Scientist: The target is antibiotic biosynthesis monooxygenase from Actinomycetes: MSTRRLIDFEVTSDEGAERVNEALVGVFEALAGQRPDGVRLAYWRVTGGRRFHALIELVDEGPNPLMDIPASRALPGLIGSCVDGGYPRPVTVELVGSYGFDV

The starting minibinder is: MSEDEELRFIHRAVAPLRGRVEPGSERLWRRLERYARIAQRILRERERRGDPPEAIERAREVYDMVIFVMEKTAPDPGSEEQ

Predicted complex (target, then binder):
Amino acid sequence: MSTRRLIDFEVTSDEGAERVNEALVGVFEALAGQRPDGVRLAYWRVTGGRRFHALIELVDEGPNPLMDIPASRALPGLIGSCVDGGYPRPVTVELVGSYGFDV
Amino acid sequence: MSEDEELRFIHRAVAPLRGRVEPGSERLWRRLERYARIAQRILRERERRGDPPEAIERAREVYDMVIFVMEKTAPDPGSEEQ
């Protein structure tokens, strides 16, 4: 069983958006290299913009697989520092359905 | 309480939660928000003062840890207080 969360946020500056984007590249490079089980992660950035959307899915059992990835531990703090009001509150969601976006 | 004592207190309170992925309570969320504000205030003040790099890094590590835990333990919508 897994917990799915959506996160939506807008950073306060273009510089902040680039910093978050660079950090995300680092996180996904580490994930591709370590290939941990029990996590599905996707981030979207509105093209050329400051808004980001994310899906974070973690299996409920066992340790958090992102704990062993330094870039993943640092990412939420960076986001919180770039957003008015601090880290955005995630919303737990249920998958109602999906179609056609796999490779 | 000194800044270092506050940071150590927050670290001890939050570090056991680092592996947690299940939704937490609203009370936990509010507590983590408070800890995040404290750690962030200390971090920003140390940066403004030009404190030694290791002192700034200690504050940053605590702030980052709190936010990491907040992201992973956020309450379900409509959760009741505990």
């Amino acid at each position: 069983m897994s917990t799915r969360r959506l996160i939506d946020f807008e950073v306060t500056s273009d510089e902040g958006a680039e910093r978050v984007n660079e950090a995300l590249v680092g996180v996904f490079e580490a994930l591709a290299g370590q290939r941990p089980d029990g996590v599905r992660l996707a981030y979207w950035r509105v093209t050329g913009g400051r808004r980001f959307h994310a899906l974070i899915e973690l299996v409920d059992e066992g340790p958090n697989p992102l704990m062993d990835i330094p870039a993943s531990r640092a990412l939420p703090g960076l986001i919180g520092s770039c957003v008015d009001g601090g880290y955005p509150r995630p919303v737990t969601v249920e998958l109602v359905g999906s179609y056609g976006f796999d490779v | 309480m000194s800044e270092d004592e506050e940071l150590r207190f927050i670290h001890r309170a939050v570090a056991p939660l680092r592996g947690r992925v299940e939704p937490g309570s609203e009370r936990l969320w509010r507590r983590l928000e408070r800890y995040a504000r404290i750690a962030q205030r200390i971090l920003r003040e140390r940066e403004r003062r030009g404190d030694p790099p290791e002192a700034i890094e200690r504050a940053r590590e605590v702030y980052d840890m709190v936010i990491f835990v907040m992201e992973k333990t956020a309450p379900d919508p409509g959760s009741e207080e505990q």

Colleague: All structures and outcomes here are computed predictions, with no binding measured.

Scientist: The first trial makes binder changes G19Y and E22R. These loop residues only graze the target, G19 at G62 and P63, E22 at D60. Before I order the pair, does it hurt binding?

Colleague: No, predicted binding improves greatly, making this the current lead. Y19 lies against target P63 and M67, with a hydrogen bond to D68 and a backbone-to-backbone one to N64. Binder R22 stays peripheral, so the tyrosine may matter more, though neither change is isolated.

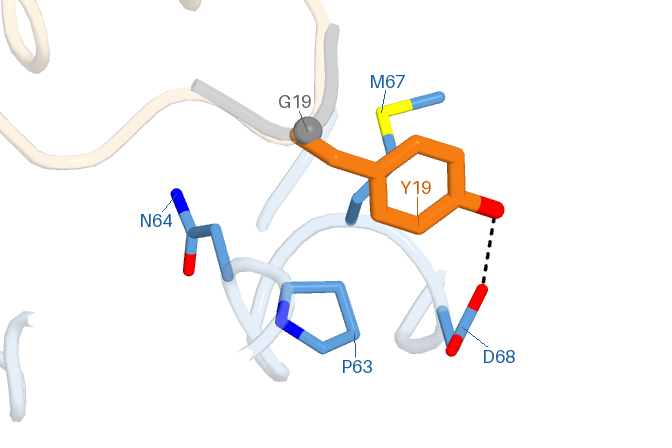
Binder G19Y, with the old residue gray, the new one orange, and target P63, N64, M67 and D68 blue. Dashes in these pictures mark polar contacts in a single prediction; the text goes by what most predictions agree on, which may be fewer bonds.

Scientist: Binder E26 forms a salt bridge with target R89, and I67 in helix 3 meets target P76, G77 and Y87. Is E26G with I67L deleterious?

Colleague: Yes, it is predicted to be worse, so neither is kept. L67 has the same partners, but G26 has no steady contact. Losing that bridge may be the cost, even though binder E80 now pairs with target R89.

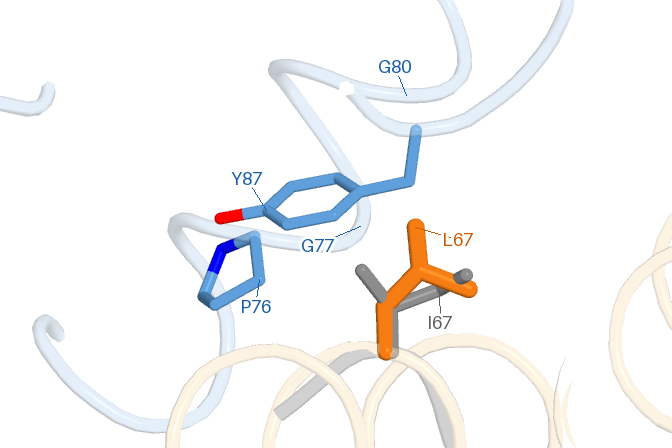
Binder I67L with target P76, G77, G80 and Y87.

Scientist: How does Y63T with P75N fare against the current lead? Y63 in helix 3 touches target G77, and loop residue P75 touches target R89.

Colleague: Far worse in the prediction. T63 loses steady contact, N75 makes a backbone hydrogen bond to target T92, and binder Y19 loses target M67 and D68. Threonine may be too short, and removing proline may loosen the loop.

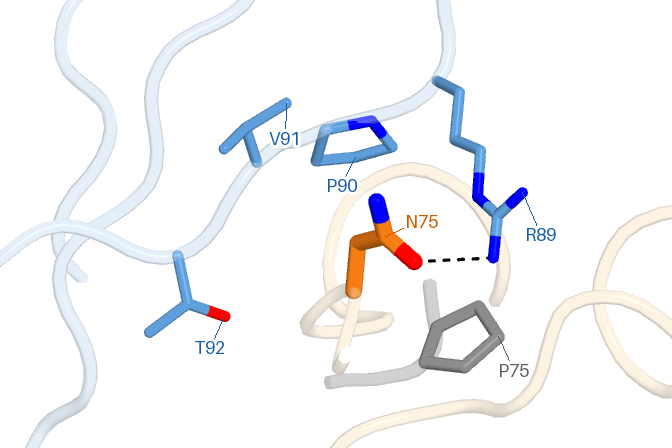
Binder P75N with target R89, P90, V91 and T92.

Scientist: Binder Y19 engages target P63, N64, M67 and D68, while I67 covers target P76, G77 and Y87. Would Y19P with I67A hurt binding?

Colleague: No, the predicted effect is essentially neutral, and the current lead stays. P19 keeps all but the bond to target D68, while A67 retains only target P76. That suggests neither the tyrosine hydroxyl nor bulk at 67 is essential.

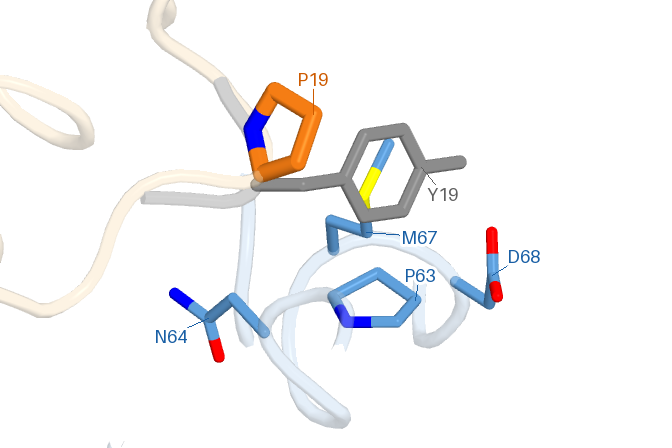
Binder Y19P with target P63, N64, M67 and D68.

Scientist: Y19L replaces the same tyrosine, and T73Q changes a helix 3 residue that only brushes target R5. Is that pair deleterious?

Colleague: Yes, severely, according to the prediction. L19 holds only target P63, Q73 remains marginal, and binder V21 loses target L58 and N64. Leucine may seat the loop less well than tyrosine or proline, though Q73 could contribute.

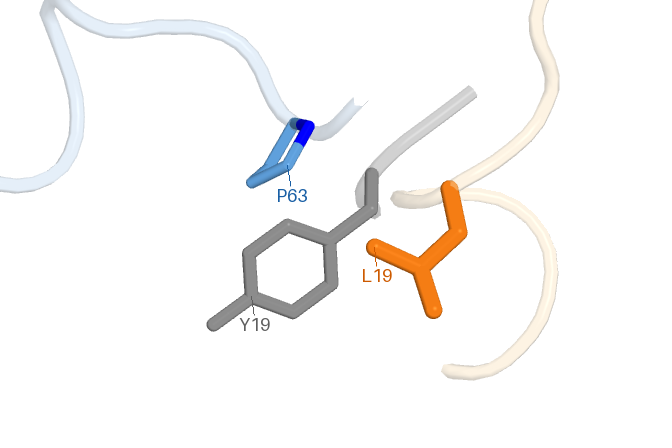
Binder Y19L near target P63, with the old binder overlaid on the new pose.

Scientist: Binder V21 nestles among target L58, D60 and N64, with a backbone hydrogen bond to R5. Binder E71 contacts target I7, I56 and P76 and hydrogen-bonds to Y87. How does V21P with E71M compare?

Colleague: It is expected to fare far worse. P21 merely skims target G62, and M71 keeps only target P76. Proline lacks a backbone NH and methionine cannot reproduce a carboxylate's hydrogen bonding, so either could be responsible.

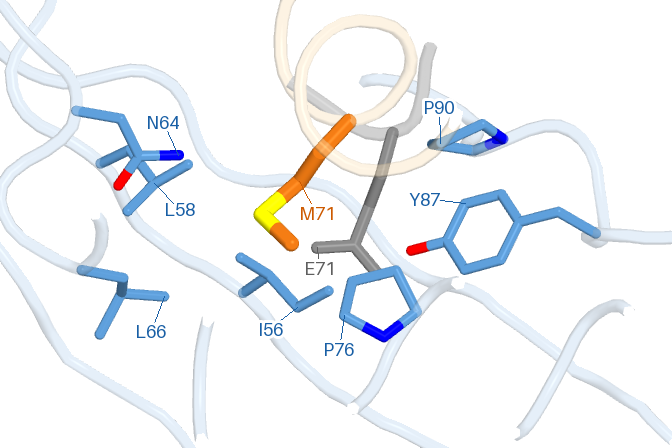
Binder E71M with target I56, L58, P76 and Y87 among its surroundings.

Scientist: Take Y19N, at the contact with target P63, N64, M67 and D68, plus I67W, facing target P76, G77 and Y87. Before they go on the order sheet, does binding suffer?

Colleague: Yes, predicted binding suffers badly. N19 has just a hydrogen bond to the target's N64 backbone, and W67 trades target G77 for G86. Asparagine probably offers too little nonpolar surface, while tryptophan may crowd its site.

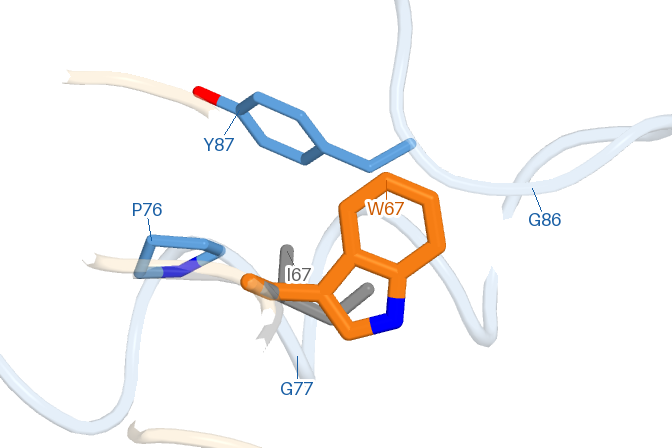
Binder I67W with target P76, G77, G86 and Y87.

Scientist: Is Y63T with E71V deleterious? The tyrosine touches target G77, and the glutamate reaches target I7, I56, P76 and Y87.

Colleague: Yes, the computed result is far worse. The binder cannot be placed reliably, so there are no contacts to explain it. Both positions also changed in earlier unfavorable pairs, which suggests they matter without separating their effects.

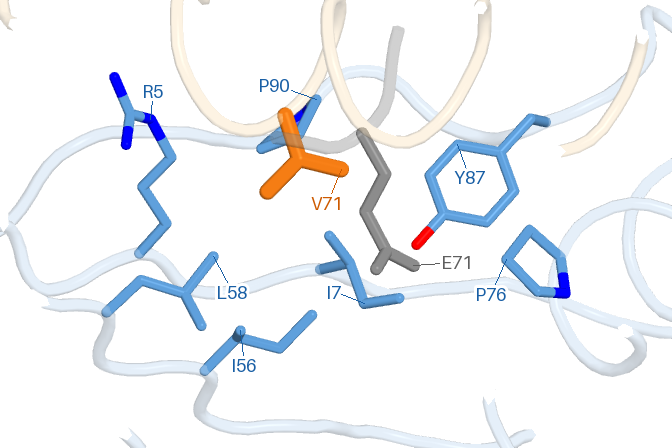
Binder E71V with target residues including R5, I7, I56 and Y87.

Scientist: How does I67E alone fare, replacing the isoleucine against target P76, G77 and Y87?

Colleague: Worse than the current lead, as modelled. E67 keeps those neighbors, but binder E71 loses target P76. A charge is probably costly against this largely nonpolar patch, especially one helical turn from another glutamate.

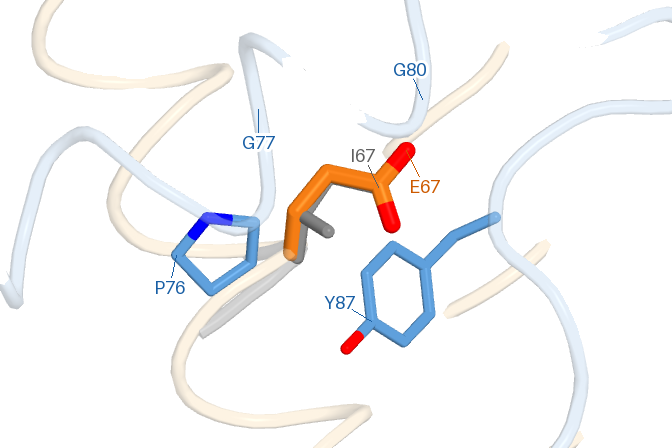
Binder I67E with target P76, G77, G80 and Y87.

Scientist: In helix 3, Y63 meets target G77, and F68 rests against target L66, M67, S72 and R73. Would ordering Y63R with F68L cost me binding?

Colleague: Yes, a large loss is predicted. R63 still reaches target G77. L68 gains a backbone hydrogen bond to target N64 but loses L66 and S72, and binder Y19 loses its hydrogen bonds. The aromatic rings may provide a fit these replacements cannot.

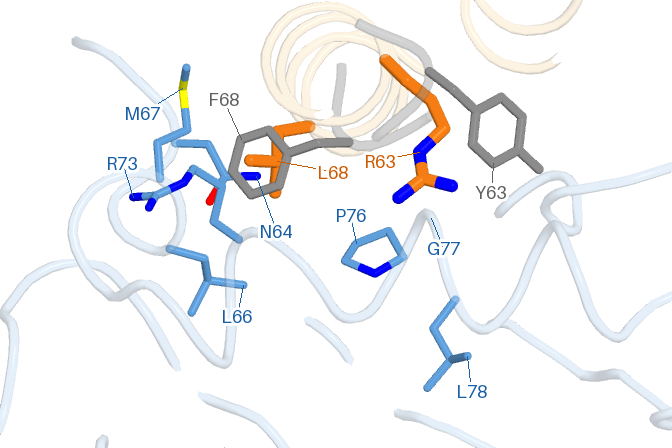
Binder F68L and Y63R with target N64, L66, M67, R73, P76, G77 and L78.

Scientist: Binder R22 lightly touches target R5 and D60, and I67 sits on target P76, G77 and Y87. Is R22Y with I67Y deleterious?

Colleague: Yes, the prediction is worse. Y22 hardly engages the target. Y67 hydrogen-bonds to the target's Y87 backbone but loses G77, and binder Y19 loses its hydrogen bonds and its contact with target M67. Extra bulk at 67 may shift the binder.

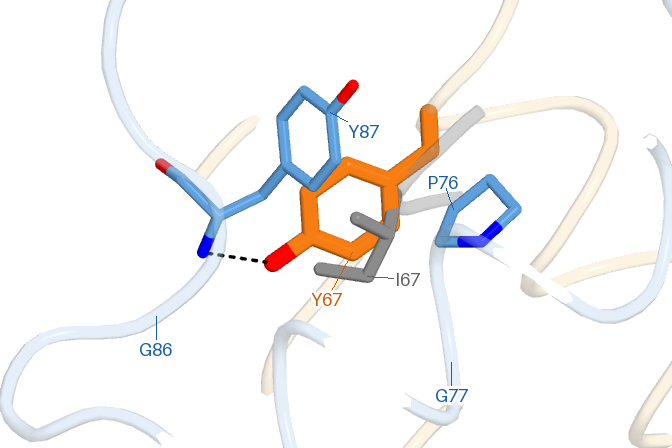
Binder I67Y with target P76, G77, G86 and Y87.

Scientist: Binder E26 and P75 both meet target R89, the former through a salt bridge. How does E26D with P75V compare?

Colleague: It is predicted to fare worse. D26 preserves the bridge, but V75 only grazes target R89, P90 and T92, and binder Y19 again loses its hydrogen bonds. Charge alone seems insufficient, so glutamate's reach or proline's rigidity may matter.

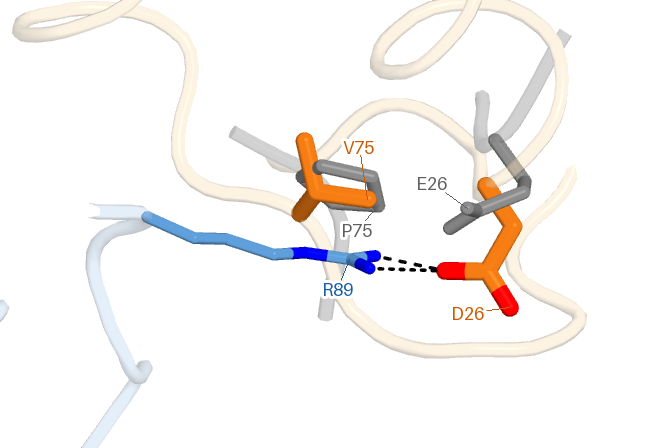
Binder P75V and E26D with target R89.

Scientist: R18 in binder helix 1 leans on target M67, and loop residue P23 on target T3. Before I order R18N with P23L, does it hurt?

Colleague: Yes, modelled binding drops sharply. Both contacts give way to glancing ones, and binder Y19 loses target M67 and its hydrogen bonds. The long arginine and rigid proline may help position the loop between them.

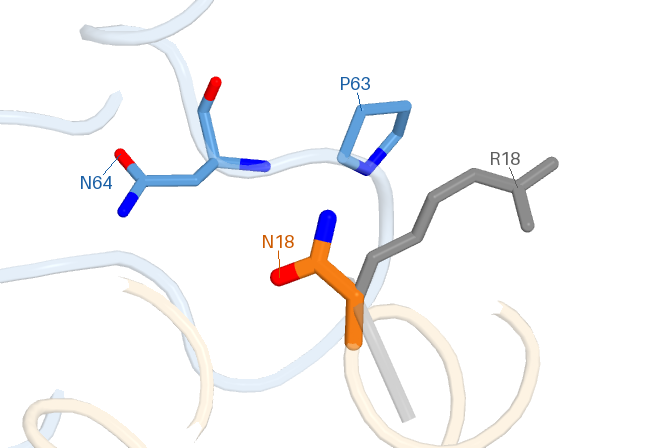
Binder R18N near target P63 and N64, with the old binder overlaid on the new pose.

Scientist: K72 in binder helix 3 touches target L58 and makes a backbone hydrogen bond to R5. Is K72F deleterious?

Colleague: No, it is predicted to be advantageous, and it joins G19Y and E22R in the current lead. F72 keeps both interactions and adds target I56 and L66. A phenyl ring probably suits this hydrophobic cluster better than a charged lysine does.

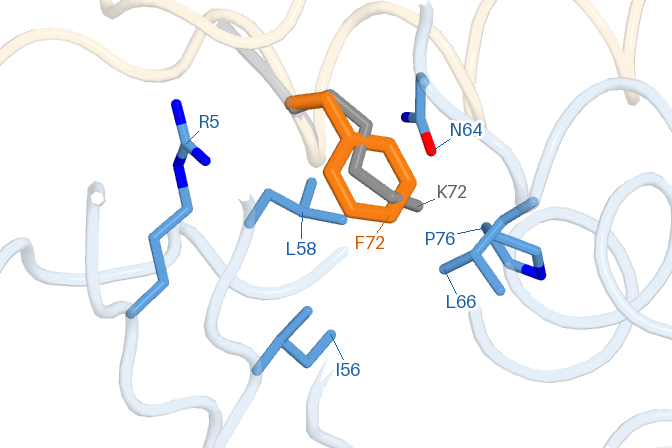
Binder K72F with target R5, I56, L58, N64, L66 and P76.

Scientist: Binder V21 now contacts target R5, L58, D60, G62 and N64, and I67 still meets target P76, G77 and Y87. How does V21T with I67T fare?

Colleague: Better in the prediction, so both enter the current lead. Most contacts survive, and each threonine adds a hydrogen bond to the target backbone, T21 at D60 and T67 at G77. Keeping a branched shape while adding an uncharged hydroxyl likely helps, though the trial cannot credit either change alone.

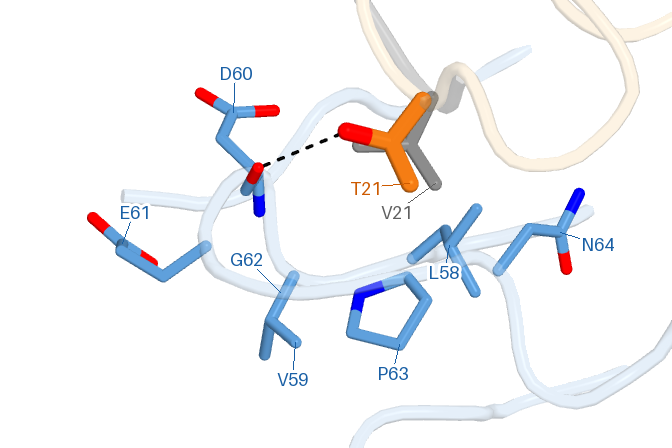
Binder V21T with the target stretch from L58 to N64.

Scientist: Binder loop residue D76 rests against target T92. Would D76E hurt binding if I ordered it?

Colleague: No, it is computed to be about neutral and is not kept. E76 touches the same residue, so the extra length apparently adds little.

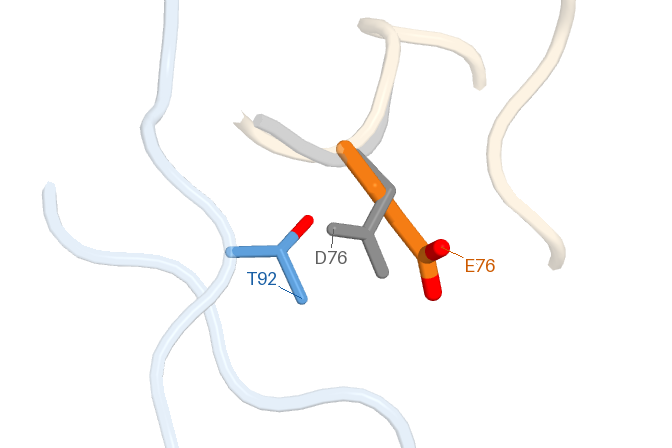
Binder D76E with target T92.

Scientist: Which design is best overall?

Colleague: The one carrying G19Y, V21T, E22R, I67T and K72F, predicted to be far better than the start, with a confidently modelled interface: MSEDEELRFIHRAVAPLRYRTRPGSERLWRRLERYARIAQRILRERERRGDPPEAIERAREVYDMVTFVMEFTAPDPGSEEQ

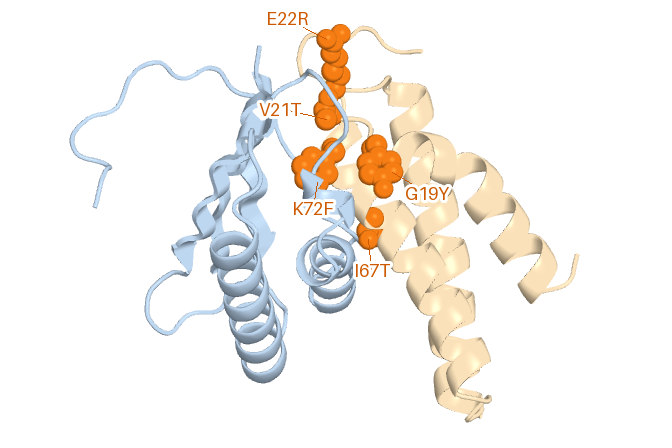
The final complex, with the target pale blue, the binder pale orange and side chains that differ from the start as orange spheres.

Scientist: What does this target want from a binder?

Colleague: The predictions favor aromatic side chains at binder 68 and 72, covering target I56, L58, L66 and M67, with the clearest evidence for F72. On the same helix they favor Y63 near target G77, E71 hydrogen-bonded to target Y87, and a compact, uncharged residue such as threonine at 67.

In the binder's first loop, they favor tyrosine at 19, or possibly proline, against target P63 and M67, and threonine at 21 reaching the target's D60 backbone, flanked by binder R18 and P23. Around target R89, the favored design retains binder E26, W29 and P75.

They argue against a negative charge or large ring at binder 67, nonpolar replacements for E71, removing the rings at 63 and 68 or the prolines at 23 and 75, and unseating the loop around 19 and 21. Most of that evidence comes from paired changes, so preferences at single positions remain inferences.